# Design review: a nanobody against an actinomycete cupin protein

The nanobody covered a patch of loops and helices on a cupin type-2 domain-containing protein from Actinomycetes. This surface included the target's N-terminus and mixed charged side chains with nonpolar ones. All structures and binding effects described here were computed, and none was measured.

Target sequence: MSAPSLGQHVMVGKLPTTFEVLADQVADAYSVVRQIIPPAVLMLPHTHENEDQVAIVLRGHLGVLVGAREWTVGPGEIAVRPRGLVHSVWNATSEDVEILEITSPGGFEHYFVSMGDLTARDALAQAPQLAAEWRISQSPEIAARLAEQFGVAL

Starting nanobody: QVQLVESGGGSVQAGGSLRLSCAASGSTFRIFIVGWFRQAPGKEREGVAALRTRIGKTYYADSVKGRFTVSLDNAKNTVYLQMNSLKPEDTALYYCAARVYLTDKYLDPSEYNYWGQGTQVTVSA

Predicted complex (target, then binder):
């Protein structure tokens, strides 16, 4: 496992991910990755103890859950996902969704690099231990509901 | 994987000084915060000091402010705890710990991922 580098590309599960801003460029204030979410993909619903995330949609229409609220975010629009609330995103459309994912505070690019390593090694069974290390709790029961409701899958 | 090894503990009289060292190895690029913790017999582990390794900002428990200083030598991947004006109540097993993400709970031991084995500090009256 290696340090994230600017412009690096990894697969985070099913998501092509490119590192656009690293924490060391901005005094650890935030990081930015660009992600493509293919059709029918659902990200496992989860809650961050220590990070807030903002998704800016560059193209496509993104399904979003934050707490109890579900809605759709289109190009140029923003989804704010505060820590302490369960959140998830999915692509229920037939086209790719592309987002910028801003995470504050910085350092979360290390989580993405670690997920990229697990993906490349076909070791995603270890993802729960990584999530626990980052104090990210997972909500698989919500995943089942969203999968059925929107025709999407993890 | 991150490994941490403390050294520099020992016995001193009240008013004396010690410097503890915490040498980090392995995937040290993952470390965002190093903290120092201590545990006296019969007491819970408590936070003493912490350092944000990339920007150098430091945090201290009220009981040690002005007496303890945490610092970093990047070339050696080593964090130091300089302990001055030591008191008998500073007697404890001292641990360094590393955290691989940022938080505002710098002195909370439950927030730290990797721990050293500890080094004993004994301060006699």
């Amino acid at each position: 496992m290696s340090a994230p580098s600017l412009g690096q590309h990894v697969m985070v599960g099913k998501l092509p991910t490119t590192f656009e801003v690293l924490a060391d460029q901005v005094a650890d204030a935030y990081s930015v990755v660009r992600q493509i979410i293919p059709p029918a993909v659902l990200m496992l619903p989860h809650t961050h103890e220590n990070e807030d995330q903002v998704a800016i949609v560059l193209r496509g229409h993104l399904g979003v859950l934050v707490g109890a609220r579900e809605w759709t975010v289109g190009p140029g629009e923003i989804a704010v996902r505060p820590r302490g609330l369960v959140h998830s995103v999915w692509n229920a459309t037939s086209e790719d969704v592309e987002i910028l994912e801003i995470t504050s505070p910085g350092g979360f690019e290390h989580y993405f690099v670690s997920m990229g390593d697990l993906t490349a090694r076909d070791a995603l069974a270890q993802a729960p231990q990584l999530a626990a290390e980052w104090r990210i709790s997972q909500s698989p029961e919500i995943a089942a509901r969203l999968a059925e409701q929107f025709g999407v899958a993890l | 994987q991150v490994q941490l090894v403390e050294s520099g503990g020992g016995s001193v009289q009240a008013g004396g000084s010690l410097r503890l060292s915490c040498a980090a190895s392995g995937s040290t690029f993952r470390i965002f915060i190093v903290g120092w913790f201590r545990q006296a017999p019969g007491k819970e582990r408590e936070g003493v000091a912490a350092l944000r390794t990339r920007i150098g900002k430091t945090y201290y428990a009220d009981s040690v402010k002005g007496r303890f200083t945490v610092s970093l030598d990047n070339a050696k991947n080593t964090v130091y705890l300089q302990m001055n004006s030591l008191k008998p109540e500073d007697t404890a097993l001292y641990y360094c710990a590393a955290r691989v993400y940022l938080t505002d709970k710098y002195l909370d031991p439950s927030e730290y991922n990797y721990w050293g084995q500890g080094t004993q500090v004994t301060v006699s009256a």

Numbering runs sequentially along each chain rather than by an antibody scheme, and residues belong to the binder unless marked as the target's. Initially, R30 in CDR1 formed a salt bridge with target E133, R52 in CDR2 formed one with target D28, and CDR3 lay against target N50, P105 and E133–R135. Each variant was made from the best design so far, called the template.

## 1. T103→G + E111→L

T103→G + E111→L, both in CDR3, was predicted to improve binding greatly and became the template. Glycine gave up a hydrogen bond to target N50, and S110 lost its backbone bond to target R135. E111 had paired with target R135 but sat near the acidic target E49, whereas leucine simply packed against that arginine. Relief of charge repulsion or added backbone freedom may have helped.

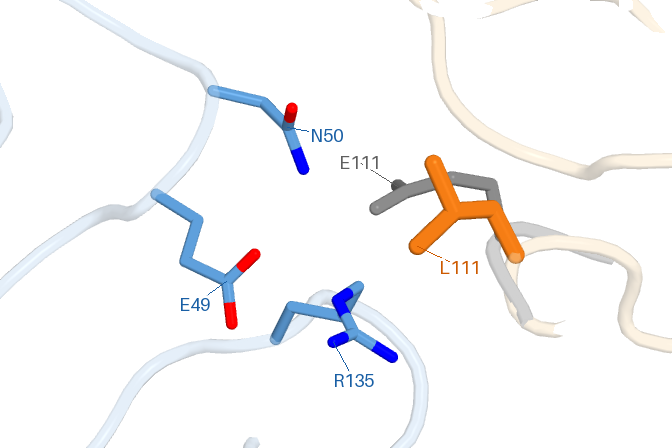
E111→L beside target E49, N50 and R135, with the old side chain gray, the new one orange and target residues blue. Throughout, dashed lines are the polar contacts of just the one model drawn; some don't hold up in repeat predictions, and the text doesn't count them.

## 2. G103→P + L111→F

G103→P + L111→F underperformed badly in silico and yielded no reliable pose. G103 had grazed target N50 and P105, while L111 had rested on target R135. A stiffer backbone or bulkier ring may have fitted poorly there.

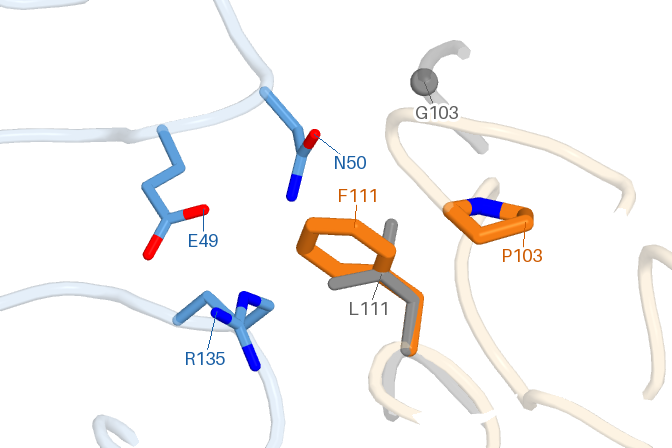
G103→P and L111→F laid onto the earlier pose, near target E49, N50 and R135.

## 3. L102→M

L102→M in CDR3 was predicted to impair binding. Methionine met target D28 and P105 just as leucine had, and contacts were even gained elsewhere, so the contacts did not explain the decline.

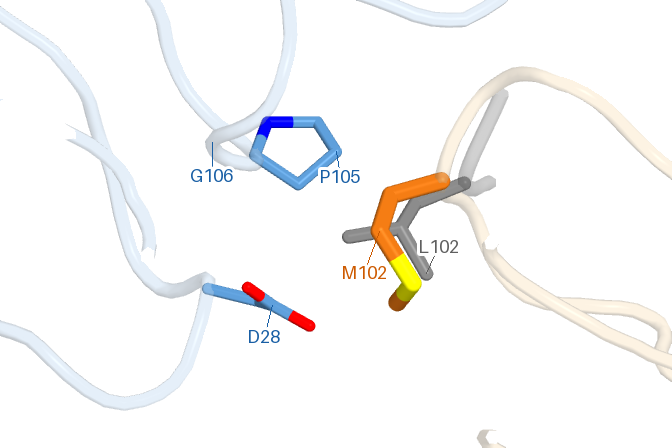
L102→M beside target D28, P105 and G106.

## 4. F29→H + Y101→V + S110→D + Y114→I

The predicted effect of F29→H + Y101→V + S110→D + Y114→I was strongly negative, and the binder could not be placed with confidence. The changes removed the phenyl ring lying on target S2, A3 and H110, the tyrosine against target W134, and the hydrogen-bond donor to target E133. Any of these losses could have mattered.

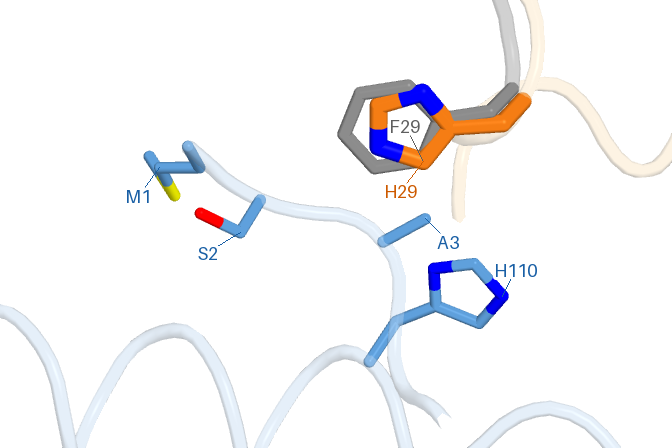
F29→H with target M1, S2, A3 and H110.

## 5. I55→K + G103→L + L111→G + N113→E

I55→K + G103→L + L111→G + N113→E was far less likely to bind, by the model, and its pose was uncertain. In the template, I55 of CDR2 had touched target A27, L111 had packed against target R135, and N113 had hydrogen-bonded to the backbone of target E133. A glutamate near that acidic residue may have been repelled.

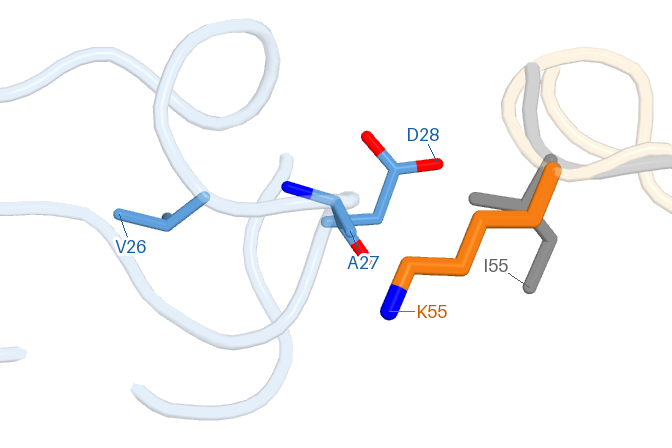
I55→K superimposed on the earlier pose, near target V26, A27 and D28.

## 6. F32→R + Y101→F + L102→G + Y114→R

F32→R + Y101→F + L102→G + Y114→R was predicted to impair binding severely. No dependable complex emerged. F32 in CDR1 had covered target D28, G107 and H110, and L102 had met target D28 and P105, so replacing both plausibly stripped nonpolar packing from this patch.

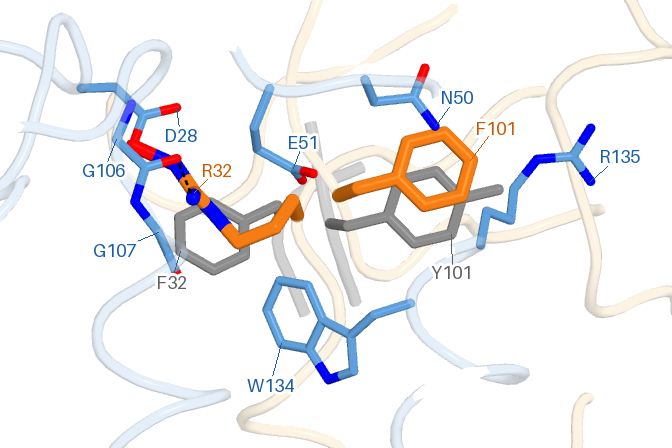
F32→R and Y101→F with target D28, N50, G107, W134 and R135.

## 7. F29→Y + F32→A + S110→L + L111→R

F29→Y + F32→A + S110→L + L111→R outperformed the template in silico and replaced it. Y29 lay along target M1–A3 and hydrogen-bonded to the backbone of target M1. R111 formed a salt bridge with target E49, although it sat near the positive target R135. A32 made no lasting contact, and L110 only brushed the target. Elsewhere, I55 reached target D28 and V100 reached target W134, while N113 lost its hydrogen bond. No single change could be credited.

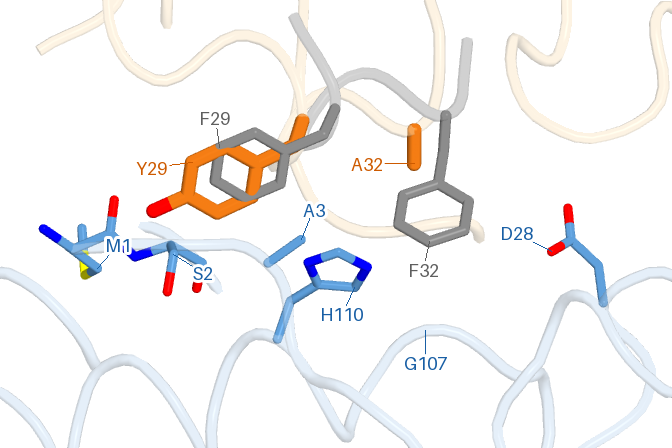
F29→Y and F32→A with target M1–A3, D28, G107 and H110.

## 8. Y29→F + I33→V + V100→P + Y101→F

The predicted effect of Y29→F + I33→V + V100→P + Y101→F was roughly neutral, so the template stayed. F29 lost the bond to target M1, V33 remained off the interface, and P100 and F101 kept their predecessors' partners. New hydrogen bonds from L110, R111 and N113 may have offset the loss.

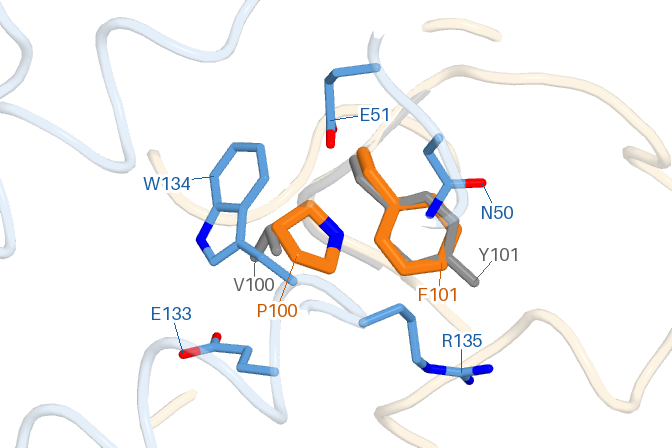
V100→P and Y101→F beside target N50 and E133–R135.

## 9. Y29→W

Y29→W was predicted to improve binding and was carried forward. Tryptophan gave up the hydrogen bond to target M1 but kept the packing on target M1–A3 and extended it to target P4, H110 and V113. The larger ring apparently spanned the target's N-terminus and the adjacent helix, which seemed to be worth more than the polar bond.

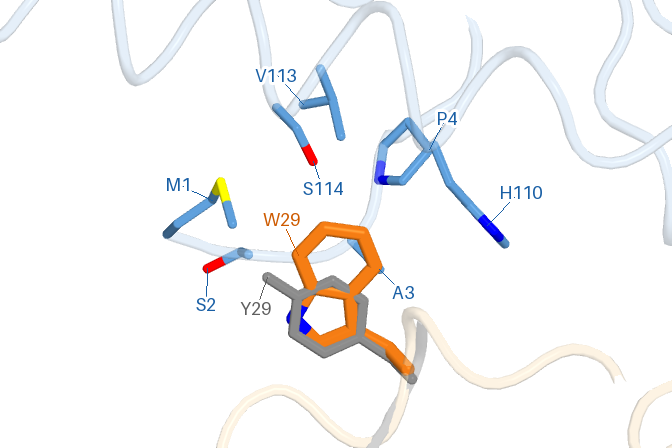
Y29→W among target M1–P4, H110 and V113.

## 10. I55→F + Y114→H

I55→F + Y114→H performed about as well as the template in silico and was not kept. F55 added target D24 to the existing contacts with target A27 and D28, and H114 preserved the hydrogen bond to target E133. W29, however, lost touch with target P4.

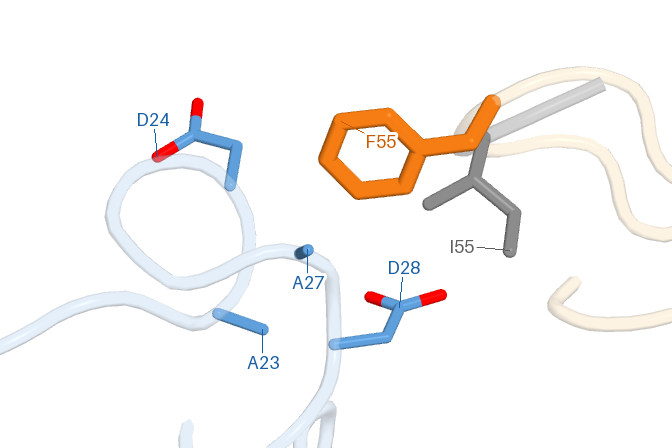
I55→F near target A23, D24, A27 and D28.

## 11. I55→L + Y101→T + L102→V + Y114→P

With I55→L + Y101→T + L102→V + Y114→P, the predicted effect was sharply negative and the pose unresolved. The shorter side chains at 101 and 102 may have fallen short of target W134 and P105, and proline could not replace tyrosine's hydrogen bond to target E133.

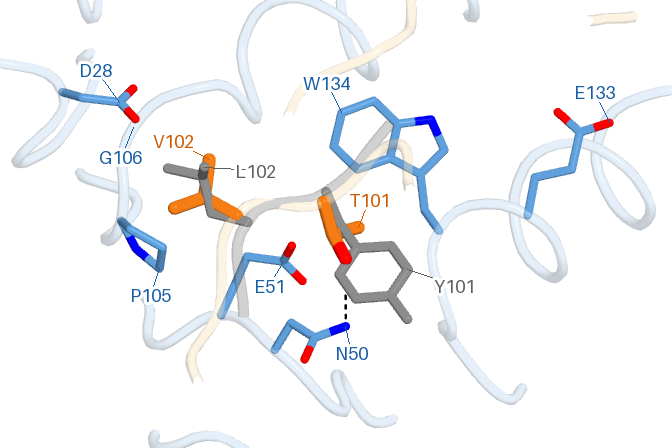
Y101→T and L102→V with target D28, N50, P105 and W134.

## 12. Y101→H

Y101→H made the nanobody less likely to bind, by the model. Histidine still lay against target N50, W134 and R135, and added a hydrogen bond to the asparagine. The contacts showed no obvious defect, though a smaller, more polar ring may have packed less well.

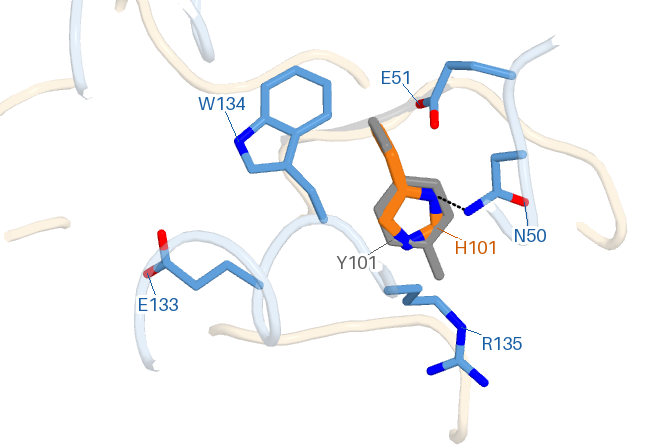
Y101→H beside target N50, W134 and R135.

## 13. Y101→R

Y101→R was predicted to impair binding greatly, leaving no trustworthy pose. Tyrosine's ring had rested against target N50, W134 and R135. A flexible cation probably matched that surface poorly and may have been repelled by the target's arginine.

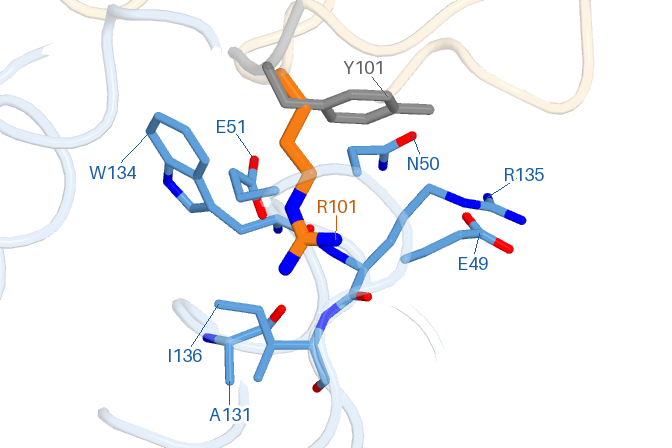
Y101→R laid onto the earlier pose, among target E49, N50, W134 and R135.

## 14. V100→W + G103→T

V100→W + G103→T underperformed by a wide margin in silico. W100 kept valine's packing on target E133 and W134 and added a hydrogen bond to the glutamate, while T103 restored the original bond to target N50. These gains did not account for the result; crowding or loop strain was a possible cause.

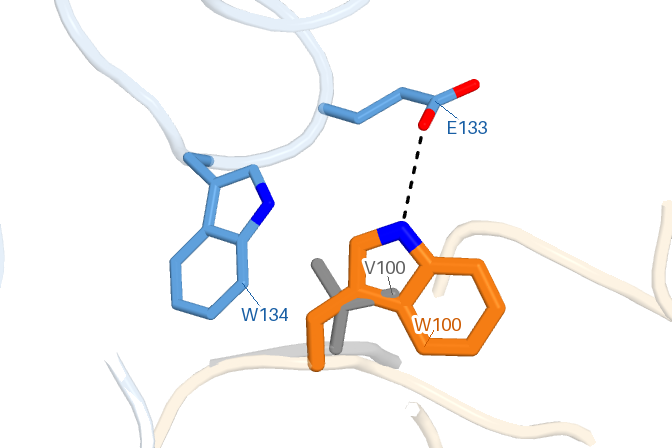
V100→W beside target E133 and W134.

## 15. W29→S + Y101→F

W29→S + Y101→F had a negative predicted effect. Serine touched only target A3, giving up tryptophan's reach across the N-terminus and helix. Because F101 kept tyrosine's partners and had appeared in the neutral variant 8, position 29 was the likelier cause.

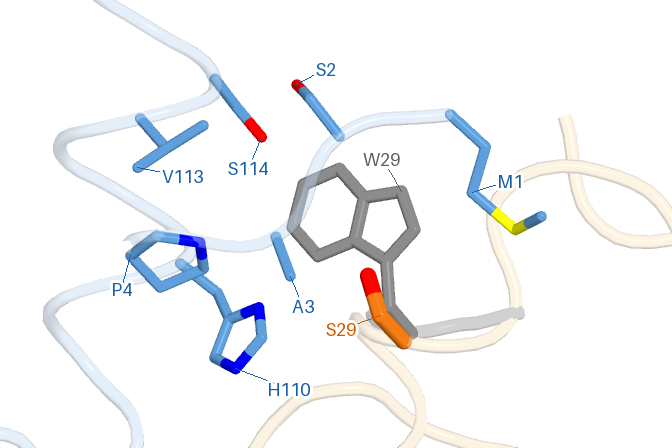
W29→S with target M1–P4, H110 and V113.

## 16. G103→E + R111→P

By the model, G103→E + R111→P was much less likely to bind, and its placement was unclear. Glutamate added bulk and charge where glycine had skimmed target N50 and P105. Proline removed a positive charge near target R135 but may have distorted CDR3.

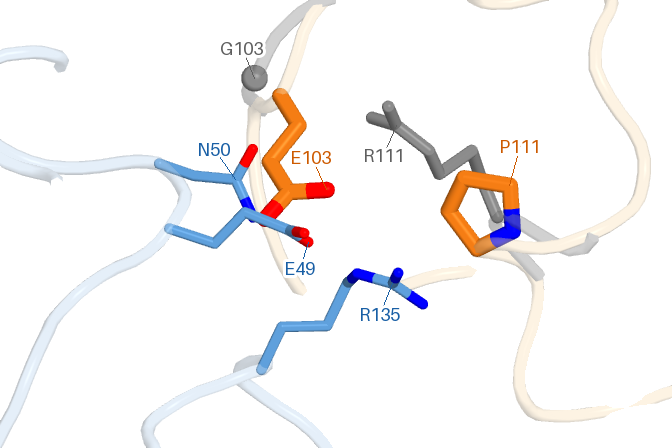
G103→E and R111→P superimposed on the earlier pose, near target E49, N50 and R135.

## 17. S27→T + R30→G + G103→K + Y114→F

S27→T + R30→G + G103→K + Y114→F was predicted to impair binding heavily and gave no convincing pose. S27 had only grazed target M1, but R30 and Y114 had supplied a salt bridge and a hydrogen bond to target E133. Losing both, or placing lysine at 103, could have been responsible.

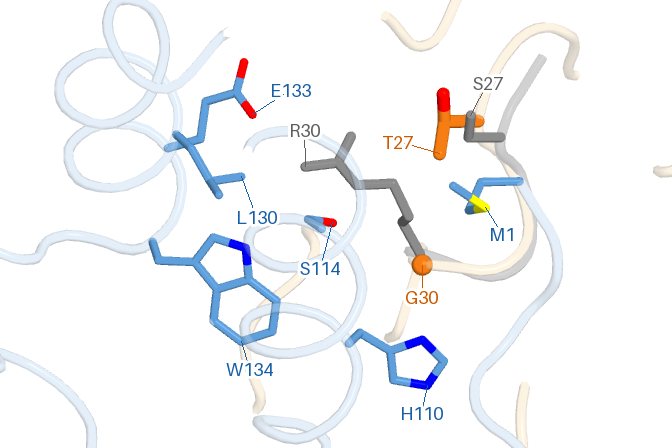
S27→T and R30→G with target M1, H110, E133 and W134.

## What this target wants from a binder

Variant 9 was the best design overall and far outperformed the starting nanobody in silico. It carried F29→W + F32→A + T103→G + S110→L + E111→R, and its interface was modelled with confidence.

Final sequence: QVQLVESGGGSVQAGGSLRLSCAASGSTWRIAIVGWFRQAPGKEREGVAALRTRIGKTYYADSVKGRFTVSLDNAKNTVYLQMNSLKPEDTALYYCAARVYLGDKYLDPLRYNYWGQGTQVTVSA

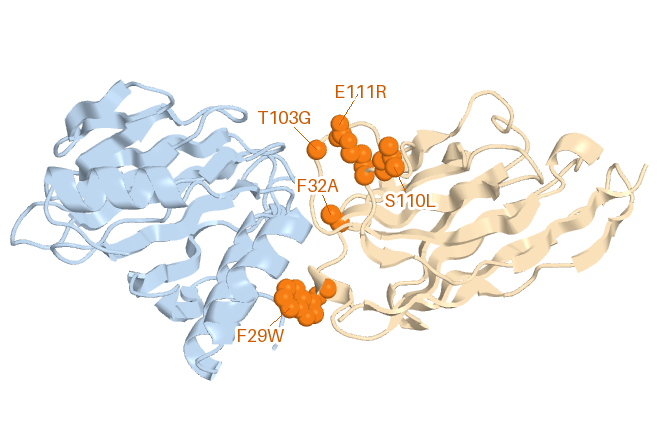
The final complex, with the target pale blue, the binder pale orange and side chains that differ from the start as orange spheres.

The predictions favored a large aromatic at binder position 29, joining the target's N-terminus to target H110 and V113. They preferred tyrosine, or possibly phenylalanine, at 101 against target N50, W134 and R135, and leucine over methionine at 102 against target D28 and P105. Single changes supported W29, Y101 and L102.

Around these, the favored design met target D28 with R52 and R54, and target E133 with R30 and a hydrogen-bond donor at 114, while I55 and V100 added nonpolar packing. The case for R111 was weaker, since its salt bridge to target E49 was absent from the final model.

The predictions argued against histidine or arginine at 101 and probably against a small residue at 29. Every variant that replaced G103 fared far worse, although each also carried other changes. Extra hydrogen bonds alone were a poor guide to predicted binding.